User: An isoleucine near the start of a helix in my target, a chemotaxis protein, has binder side chains gathered around it. How does the binder sit there?

Target: MIPEIEITCGGKYYFINSITVGQYKKYISLMEKNETAQITEAMFFNEKILQELLNNEVPIALIEKIDAIEFLTTIKTVHFIMQNVIMEKMLNVVEVQQIEKEPSAFDEYDRENGYEDDLEEDEDNRWKTCGEIIDRIVKIAIRILKNSYSQCMKEDIEELLDYLKFELDTINENQ

Starting minibinder: MFDLDKIFREVLGLDPDDDEEPVDLDVNEEARRTKAKIYEKFGTKEEILDHFEKKARKVLKDEDPEVVDEFIEFFKKRFGL

The two are predicted to dock like this:
């Protein structure tokens, strides 16, 4: 469960207490761009991430008025949740699916802390791989929940992943 | 890729936090503790900003100076709000 993150800017309090599937996909897209960014671009991409998590209801001009240390502490926590908590749940869902069907390869997918060296290909490949995994999970979710793509994008991603893990485990037990 | 928190902590001489416990911490309380450490270490806001600028130019010596200037201005505009 994501902690409630309180952000103070412009004399008002704003809260991040849920991350939707659509917001997570946007985060992945911004992180892909951030892999080759200069430091000023990295600052901008992190401001865009916060704007997205605040449902695009806070203009960048106000996000730029968040105290520097509050901003940095907040984005550190956001990155931890996205890269460790949510990513681990995604991999657990994929692992159950692979056991049920036949081996396909997500075995190269490991925990990401943002410093995975790499291979020949720069770190863009890992974020593209994350995007492919979430797209695959969305297809599974649509099939199990019998909802639409647009409905899936609005779901809280942690709740969705927990539910999919439960349903896939149940399917395995009934075999 | 630039890890902004890691770079800021290196510039300010704060210990890197490599444990994964941010999810268990109050973000606002962590920010308050970090600000208190910075003031305790350097003193006034003016002294903090002077130290930040000098150390940022050392830490980022291999980067484009105009990019480093913008990074320093980010901190100057937003520290202590």
């Amino acid at each position: 469960m994501i902690p409630e993150i309180e952000i103070t800017c412009g004399g008002k309090y704003y809260f991040i207490n849920s991350i939707t599937v659509g917001q997570y996909k946007k985060y992945i897209s911004l992180m892909e761009k951030n892999e080759t960014a200069q430091i000023t671009e990295a600052m901008f991409f992190n401001e865009k991430i916060l704007q997205e998590l605040l449902n695009n209801e806070v203009p960048i001009a106000l996000i730029e008025k968040i105290d520097a240390i509050e901003f940095l502490t907040t984005i550190k926590t956001v990155h931890f949740i996205m890269q460790n908590v949510i990513m681990e749940k995604m991999l657990n869902v994929v692992e159950v699916q692979q056991i049920e069907k036949e081996p396909s390869a997500f075995d190269e997918y490991d925990r990401e802390n943002g410093y995975e060296d790499d291979l020949e290909e720069d770190e863009d490949n890992r974020w593209k791989t994350c995007g492919e995994i979430i797209d695959r999970i969305v297809k599974i979710a649509i099939r199990i929940l019998k909802n639409s793509y647009s409905q899936c994008m609005k779901e809280d991603i942690e709740e969705l992943l927990d539910y999919l893990k439960f349903e896939l485990d149940t399917i395995n037990e009934n075999q | 890729m630039f890890d902004l928190d890691k770079i800021f902590r290196e510039v300010l001489g704060l210990d890197p936090d490599d444990d994964e416990e941010p999810v268990d911490l109050d973000v606002n309380e962590e920010a308050r503790r970090t600000k208190a450490k910075i003031y305790e270490k350097f003193g006034t806001k003016e002294e903090i900003l002077d130290h930040f600028e000098k150390k940022a130019r050392k830490v980022l010596k291999d980067e484009d100076p105009e990019v480093v200037d913008e990074f320093i201005e980010f901190f100057k505009k937003r520290f202590g709000l």

Expert: That is target I69, met by the binder's second helix and tail. The binder's first and fourth helices cover a hydrophobic patch around target I39 and M43. All structures here are predictions, and every outcome is computed from their interfaces rather than measured. Edited residues are always the binder's, and the partners they touch are the target's.

User: The first candidate has D5Y in helix 1, with V27P and A31S in helix 2. D5 touches K76, V27 lies against I5, T73, T74 and T77, and A31 grazes I69, E70 and T73. What happens?

Expert: It outperforms the start in silico, and all three edits carry forward. Y5 spans L72, T73 and K76, P27 gives up I5 but gains a backbone hydrogen bond to T73, and S31 settles against I69 and E70. Fuller coverage of this target helix probably helps, though no single edit can take the credit.

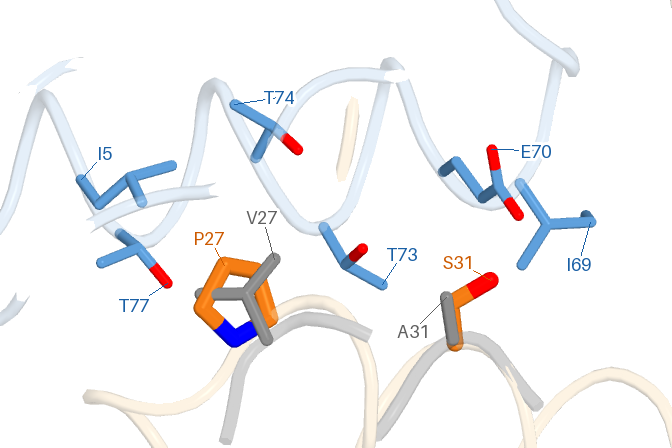
V27P and A31S near target I69, E70, T73 and T77, with old side chains gray, new ones orange and target residues blue. The close-ups each come from a single predicted structure, whose polar contacts are dashed; the description keeps to bonds found in a majority of the models.

User: What about L4M, Y5H and K35L? In helix 1, L4 contacts I39, A42, M43 and I75, and Y5 covers L72, T73 and K76. In helix 2, K35 forms a salt bridge with D67.

Expert: Predicted binding is much weaker than for the best design so far. M4 loses A42 and I75, H5 loses T73, and neutral L35 cannot pair with D67. Thinner packing and the missing salt bridge may both contribute.

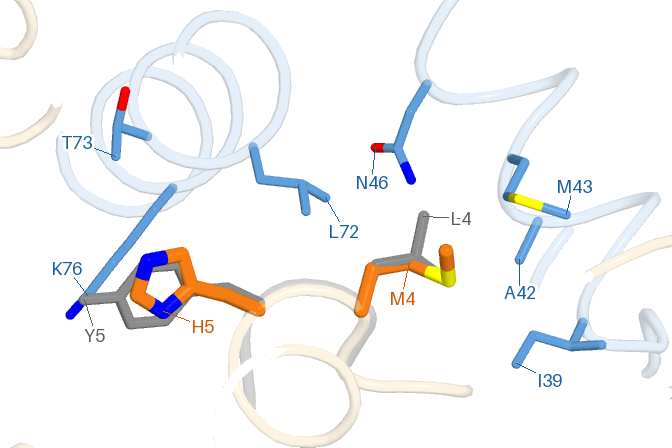
L4M and Y5H with target I39, A42, M43, L72, T73 and K76.

User: And P27K with F79L? P27 rests on T73, T74 and T77, while F79 in the tail meets I69.

Expert: This pair underperforms badly in silico. K27 retains only T77, and L79 has no lasting partner. A long, charged lysine may fit these threonines less well than compact proline.

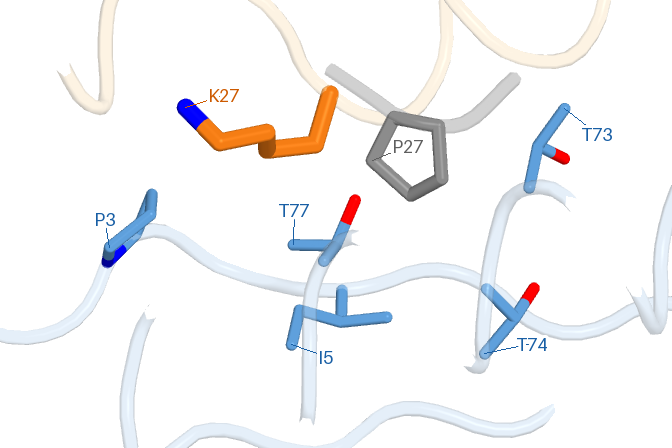
P27K beside target T73, T74 and T77.

User: How do L25Y, E30Q and F79V fare? Loop residue L25 touches I81, E30 in helix 2 pairs with K76, and F79 meets I69.

Expert: Predicted binding is about the same, so the edits are not kept. Y25 reaches P3, T77 and F80, Q30 loses the salt bridge, and V79 still meets I69. Gains and losses may cancel.

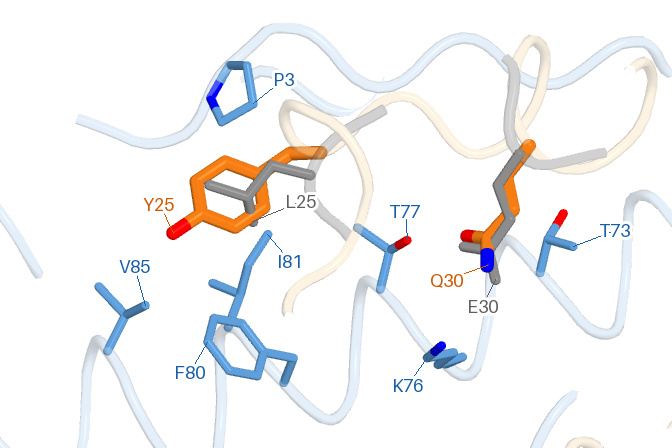
L25Y and E30Q near target P3, K76, T77 and F80.

User: Next come T34I, K55G and G80N. T34 in helix 2 touches I69, K55 in helix 3 has no regular partner, and the backbone of tail residue G80 bonds to D67.

Expert: The candidate is predicted to bind more tightly and becomes the best design so far. I34 and N80 keep the same partners, G55 has none, and binder R78 adds a hydrogen bond to the I66 backbone. Isoleucine plausibly suits hydrophobic I69 better than threonine does, but its effect is not isolated.

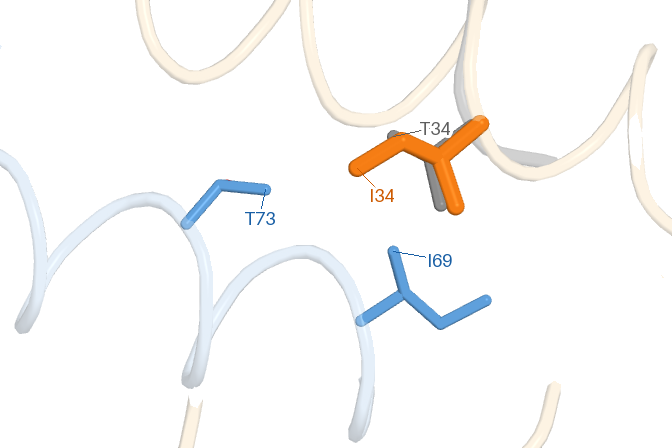
T34I beside target I69 and T73.

User: What follows from E20F, I34A and F79L? Loop residue E20 makes no lasting contact, while I34 and F79 both lean on I69.

Expert: Predicted binding is weaker. F20 only skims K76, and A34 only skims I69 and T73, although L79 holds I69. Binder P27 also loses T73 and T77, suggesting that helix 2 sits less snugly.

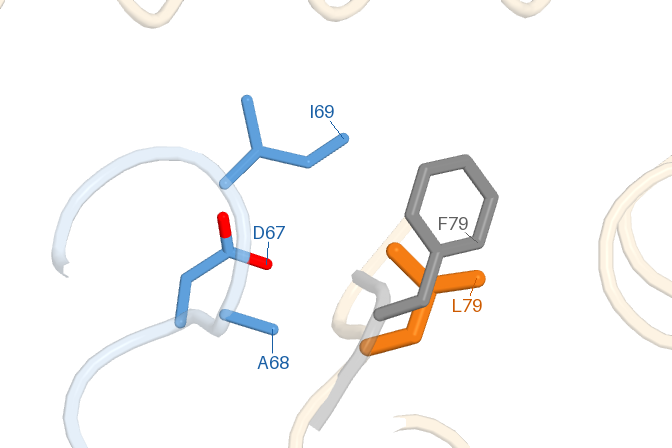
F79L near target D67, A68 and I69.

User: Consider S31L, F71V and R78H. S31 touches I69. In helix 4, binder F71 meets I39 and M43, while R78 pairs with E47 and bonds to the backbone of E64 and I66.

Expert: In silico, it underperforms by a wide margin. H78 keeps those backbone bonds but replaces the salt bridge with a hydrogen bond. L31 adds E70 and T73, V71 keeps its partners, and binder L4 loses I39 and A42. Lost charge pairing or crowding at position 31 could be responsible.

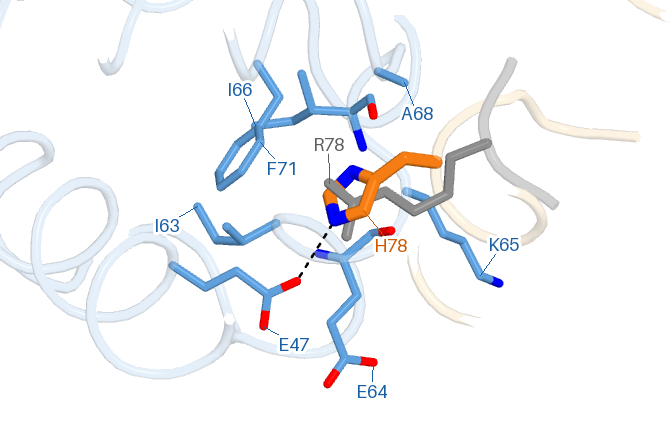
R78H among target E47, E64, I66 and F71.

User: What about Y5Q, L25K and N80Y? Y5 covers L72, T73 and K76, L25 now touches P3 and F80, and N80 bonds to D67.

Expert: This candidate is predicted to bind more weakly. Q5 retains only K76, K25 disengages, and binder E30 loses its salt bridge. Y80 adds contact with K65, apparently too little to offset the lost hydrophobic packing.

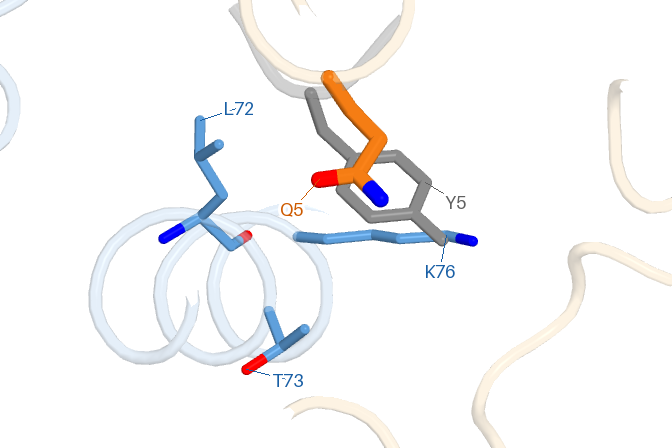
Y5Q against target L72, T73 and K76.

User: And M1V, D19N and F74V? Terminal M1 touches M31, N34 and E35, loop residue D19 grazes K76, and F74 in helix 4 meets M43, A68 and F71.

Expert: There is little change in silico, and the best design so far stays. V1 keeps N34 and E35, N19 has no partner, and V74 only brushes M43. The contacts do not explain why these losses are tolerated.

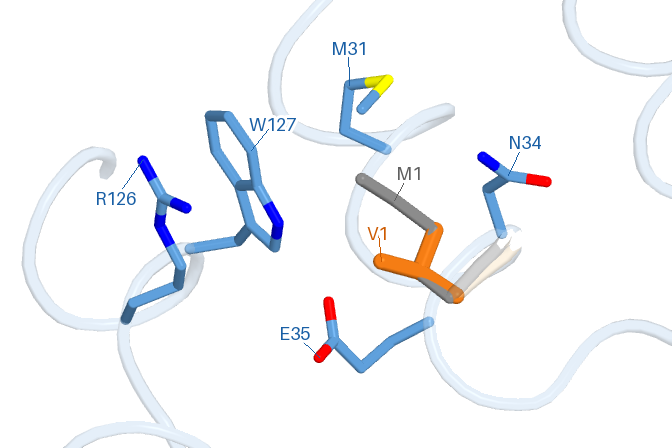
M1V near target M31, N34 and E35.

User: Suppose the edits are F8L, D19F and S31G. F8 in helix 1 touches I69 and L72, D19 grazes K76, and S31 meets I69.

Expert: That set underperforms in silico. L8 keeps both partners, F19 finds none, and G31 makes only glancing contact. Smaller side chains may cover I69 less fully, and glycine may loosen helix 2.

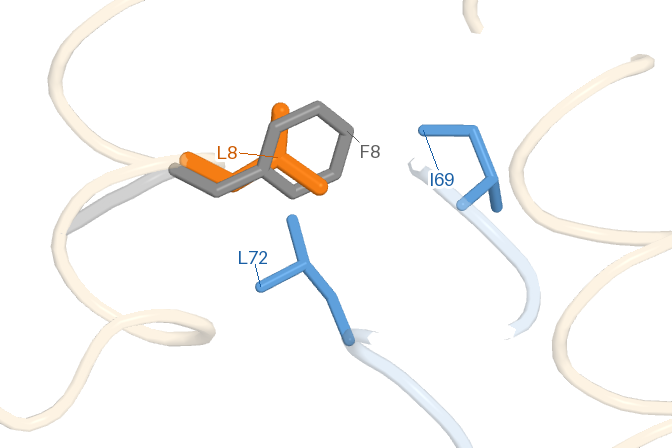
F8L beside target I69 and L72.

User: How about N28K and V67E? N28 in helix 2 hydrogen-bonds to E6, and V67 in helix 4 touches Q38 and I39.

Expert: Predicted binding is stronger, and both edits carry forward. K28 forms a salt bridge with E6, bonds to T8 and touches target E70. E67 bonds to the T40 side chain and the backbone of I39 and T40. Lysine suits an acidic patch, and glutamate can cap exposed amides at a helix start, so either or both may help.

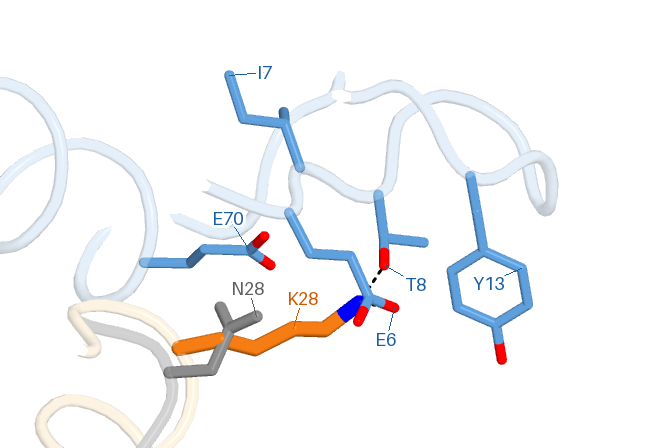
N28K near target E6, T8 and E70.

User: What do K28Y, S31L and K35R do in helix 2? K28 pairs with E6, S31 touches I69, E70 and T73, and K35 pairs with D67.

Expert: The candidate is predicted to bind far more weakly. Y28 touches E6 but loses the salt bridge and the T8 bond, L31 loses T73, and R35 preserves its pairing. The missing charge at position 28 and added bulk at 31 are plausible causes.

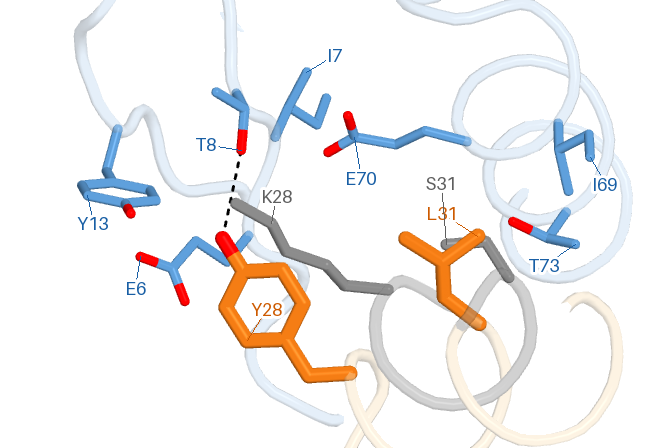
K28Y and S31L with target E6, T8, I69, E70 and T73.

User: Take M1R, K28S and F71M. M1 lies against M31, N34 and E35, K28 engages E6, T8 and E70, and binder F71 touches I39.

Expert: Together they underperform in silico. R1 trades packing for hydrogen bonds to N34, A37 and Q38, S28 bonds only to the E6 backbone, and M71 keeps I39. Losing the E6 salt bridge may again matter.

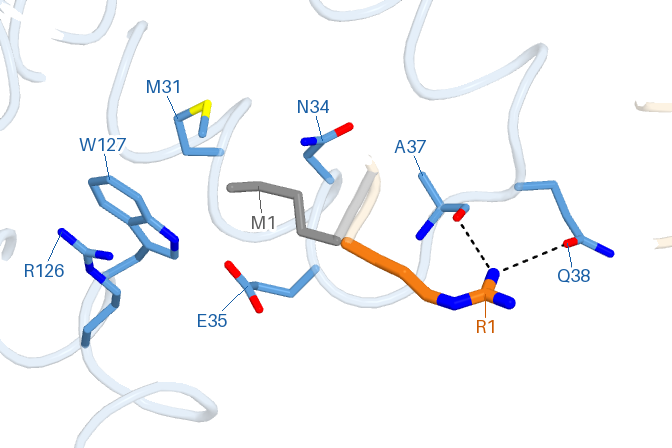
M1R near target N34, E35, A37 and Q38.

User: And S31A, K58E and N80G? S31 meets I69, E70 and T73, K58 in helix 3 lacks a lasting partner, and N80 bonds to D67.

Expert: Predicted binding holds level, and none is adopted. A31 keeps I69 and E70, and E58 stays off the interface. G80 preserves the D67 bond, probably because it needs only backbone atoms.

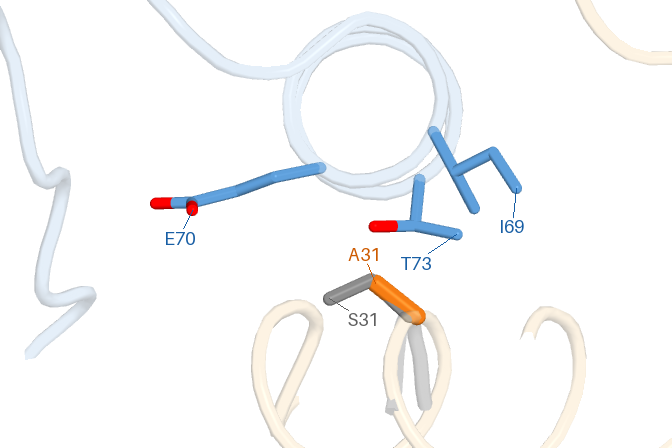
S31A beside target I69, E70 and T73.

User: What about K28R, E70H and F79V? K28 pairs with E6, binder E70 in helix 4 grazes T40 and M43, and F79 touches I69.

Expert: It roughly matches the best design so far in silico, without replacing it. R28 keeps the salt bridge and reaches Y13, H70 bonds to T40, and V79 holds I69. Either positive side chain seems acceptable at position 28.

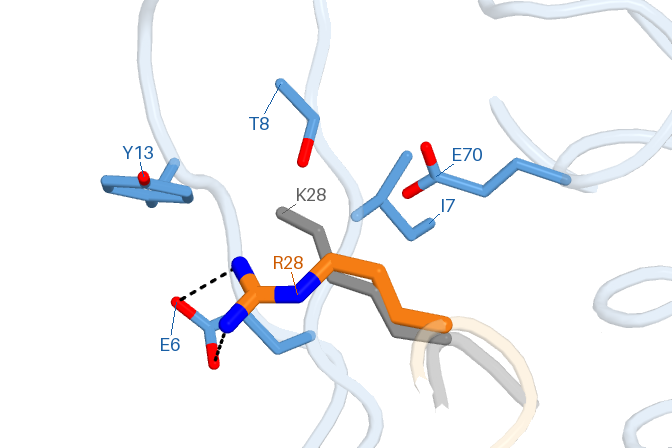
K28R among target E6, Y13 and E70.

User: How do F8L, F74Y and L81Y compare? F8 touches I69 and L72, F74 meets M43, A68, F71 and L72, and terminal L81 holds K65 and D67.

Expert: Predicted binding is weaker. L8 keeps its partners, Y74 loses A68 and L72, and Y81 disengages, giving up a backbone bond to D67. A looser tail could contribute, as could the smaller side chain at position 8.

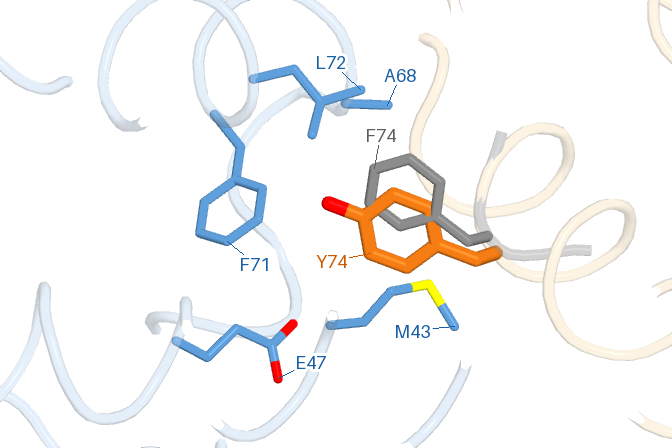
F74Y near target M43, A68, F71 and L72.

User: Consider Y5F, E67R and R78L. Y5 covers L72, T73 and K76, E67 bonds to I39 and T40, and R78 engages E47 and the backbone of I63, E64 and I66.

Expert: This candidate underperforms heavily in silico. F5 loses T73, R67 touches Q38 and T40 without hydrogen bonds, and L78 loses the salt bridge and all of arginine's side-chain bonds. Removing polar anchors at both ends of helix 4 is a likely cause.

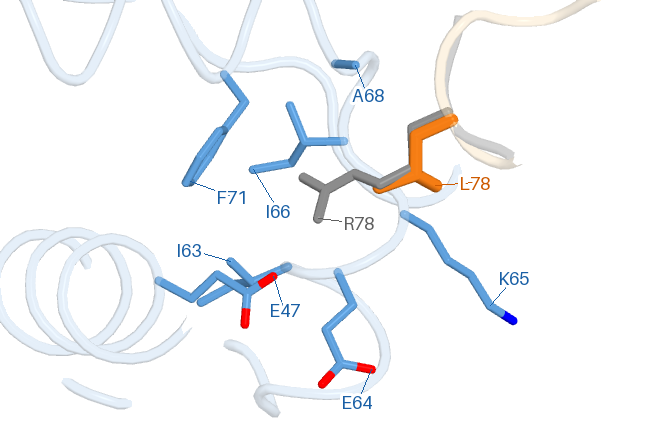
R78L among target E47, I63, E64 and I66.

User: And S31A, L60R and F79Y? S31 touches I69, E70 and T73, L60 in helix 3 grazes I39, and F79 meets I69.

Expert: It is predicted to bind more weakly. A31 keeps I69 and E70, R60 has no partner, Y79 retains I69, and binder L81 loses packing against K65 and D67. Since S31A is tolerated in another candidate, L60R or F79Y seems the likelier cause.

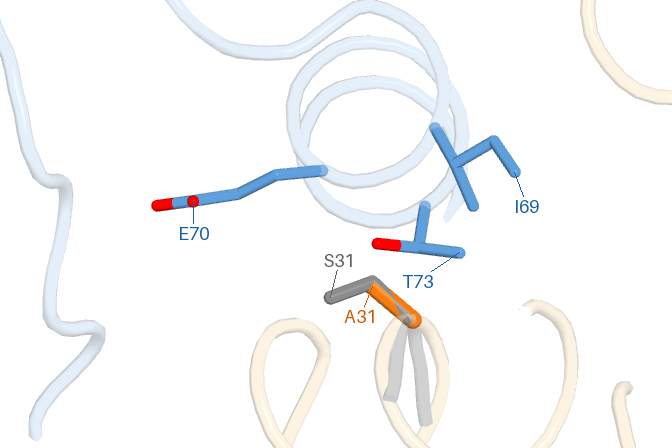
S31A with target I69, E70 and T73.

User: Which design is best overall, and what does this target want?

Expert: The best carries D5Y, V27P, N28K, A31S, T34I, K55G, V67E and G80N. Its predicted binding is much stronger than the start's, and its interface is modelled with confidence.

Final sequence: MFDLYKIFREVLGLDPDDDEEPVDLDPKEESRRIKAKIYEKFGTKEEILDHFEKGARKVLKDEDPEEVDEFIEFFKKRFNL

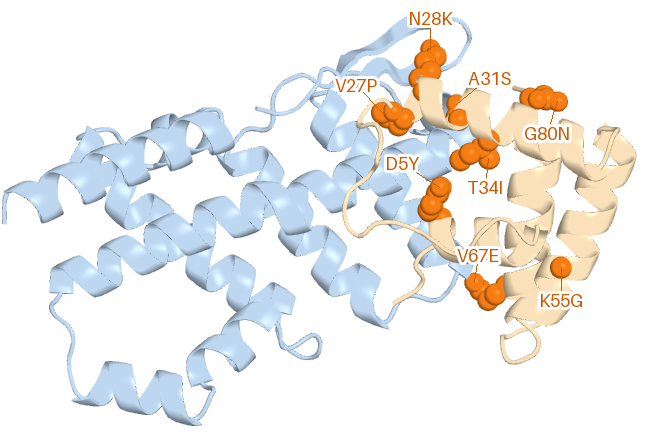
The whole final complex, with the target pale blue, the binder pale orange and side chains that differ from the start as orange spheres.

The predictions favor a hydrophobic center, with binder L4 against target A42, M43 and I75, and binder F8 and I34 around target I69. Along that target helix they favor tyrosine at binder position 5, compact proline at 27, and serine or alanine at 31.

Around this center, they favor charged anchors: lysine or arginine at binder position 28 for target E6, binder K35 for target D67, binder E67 for target I39 and T40, and binder R78 for target E47 and the nearby backbone.

Candidates that remove those anchors, put leucine or glycine at binder position 31, or shrink positions 8 or 34 underperform in silico, while valine appears tolerated at 1, 74 and 79. Because the edits come in groups, each of these preferences remains an inference.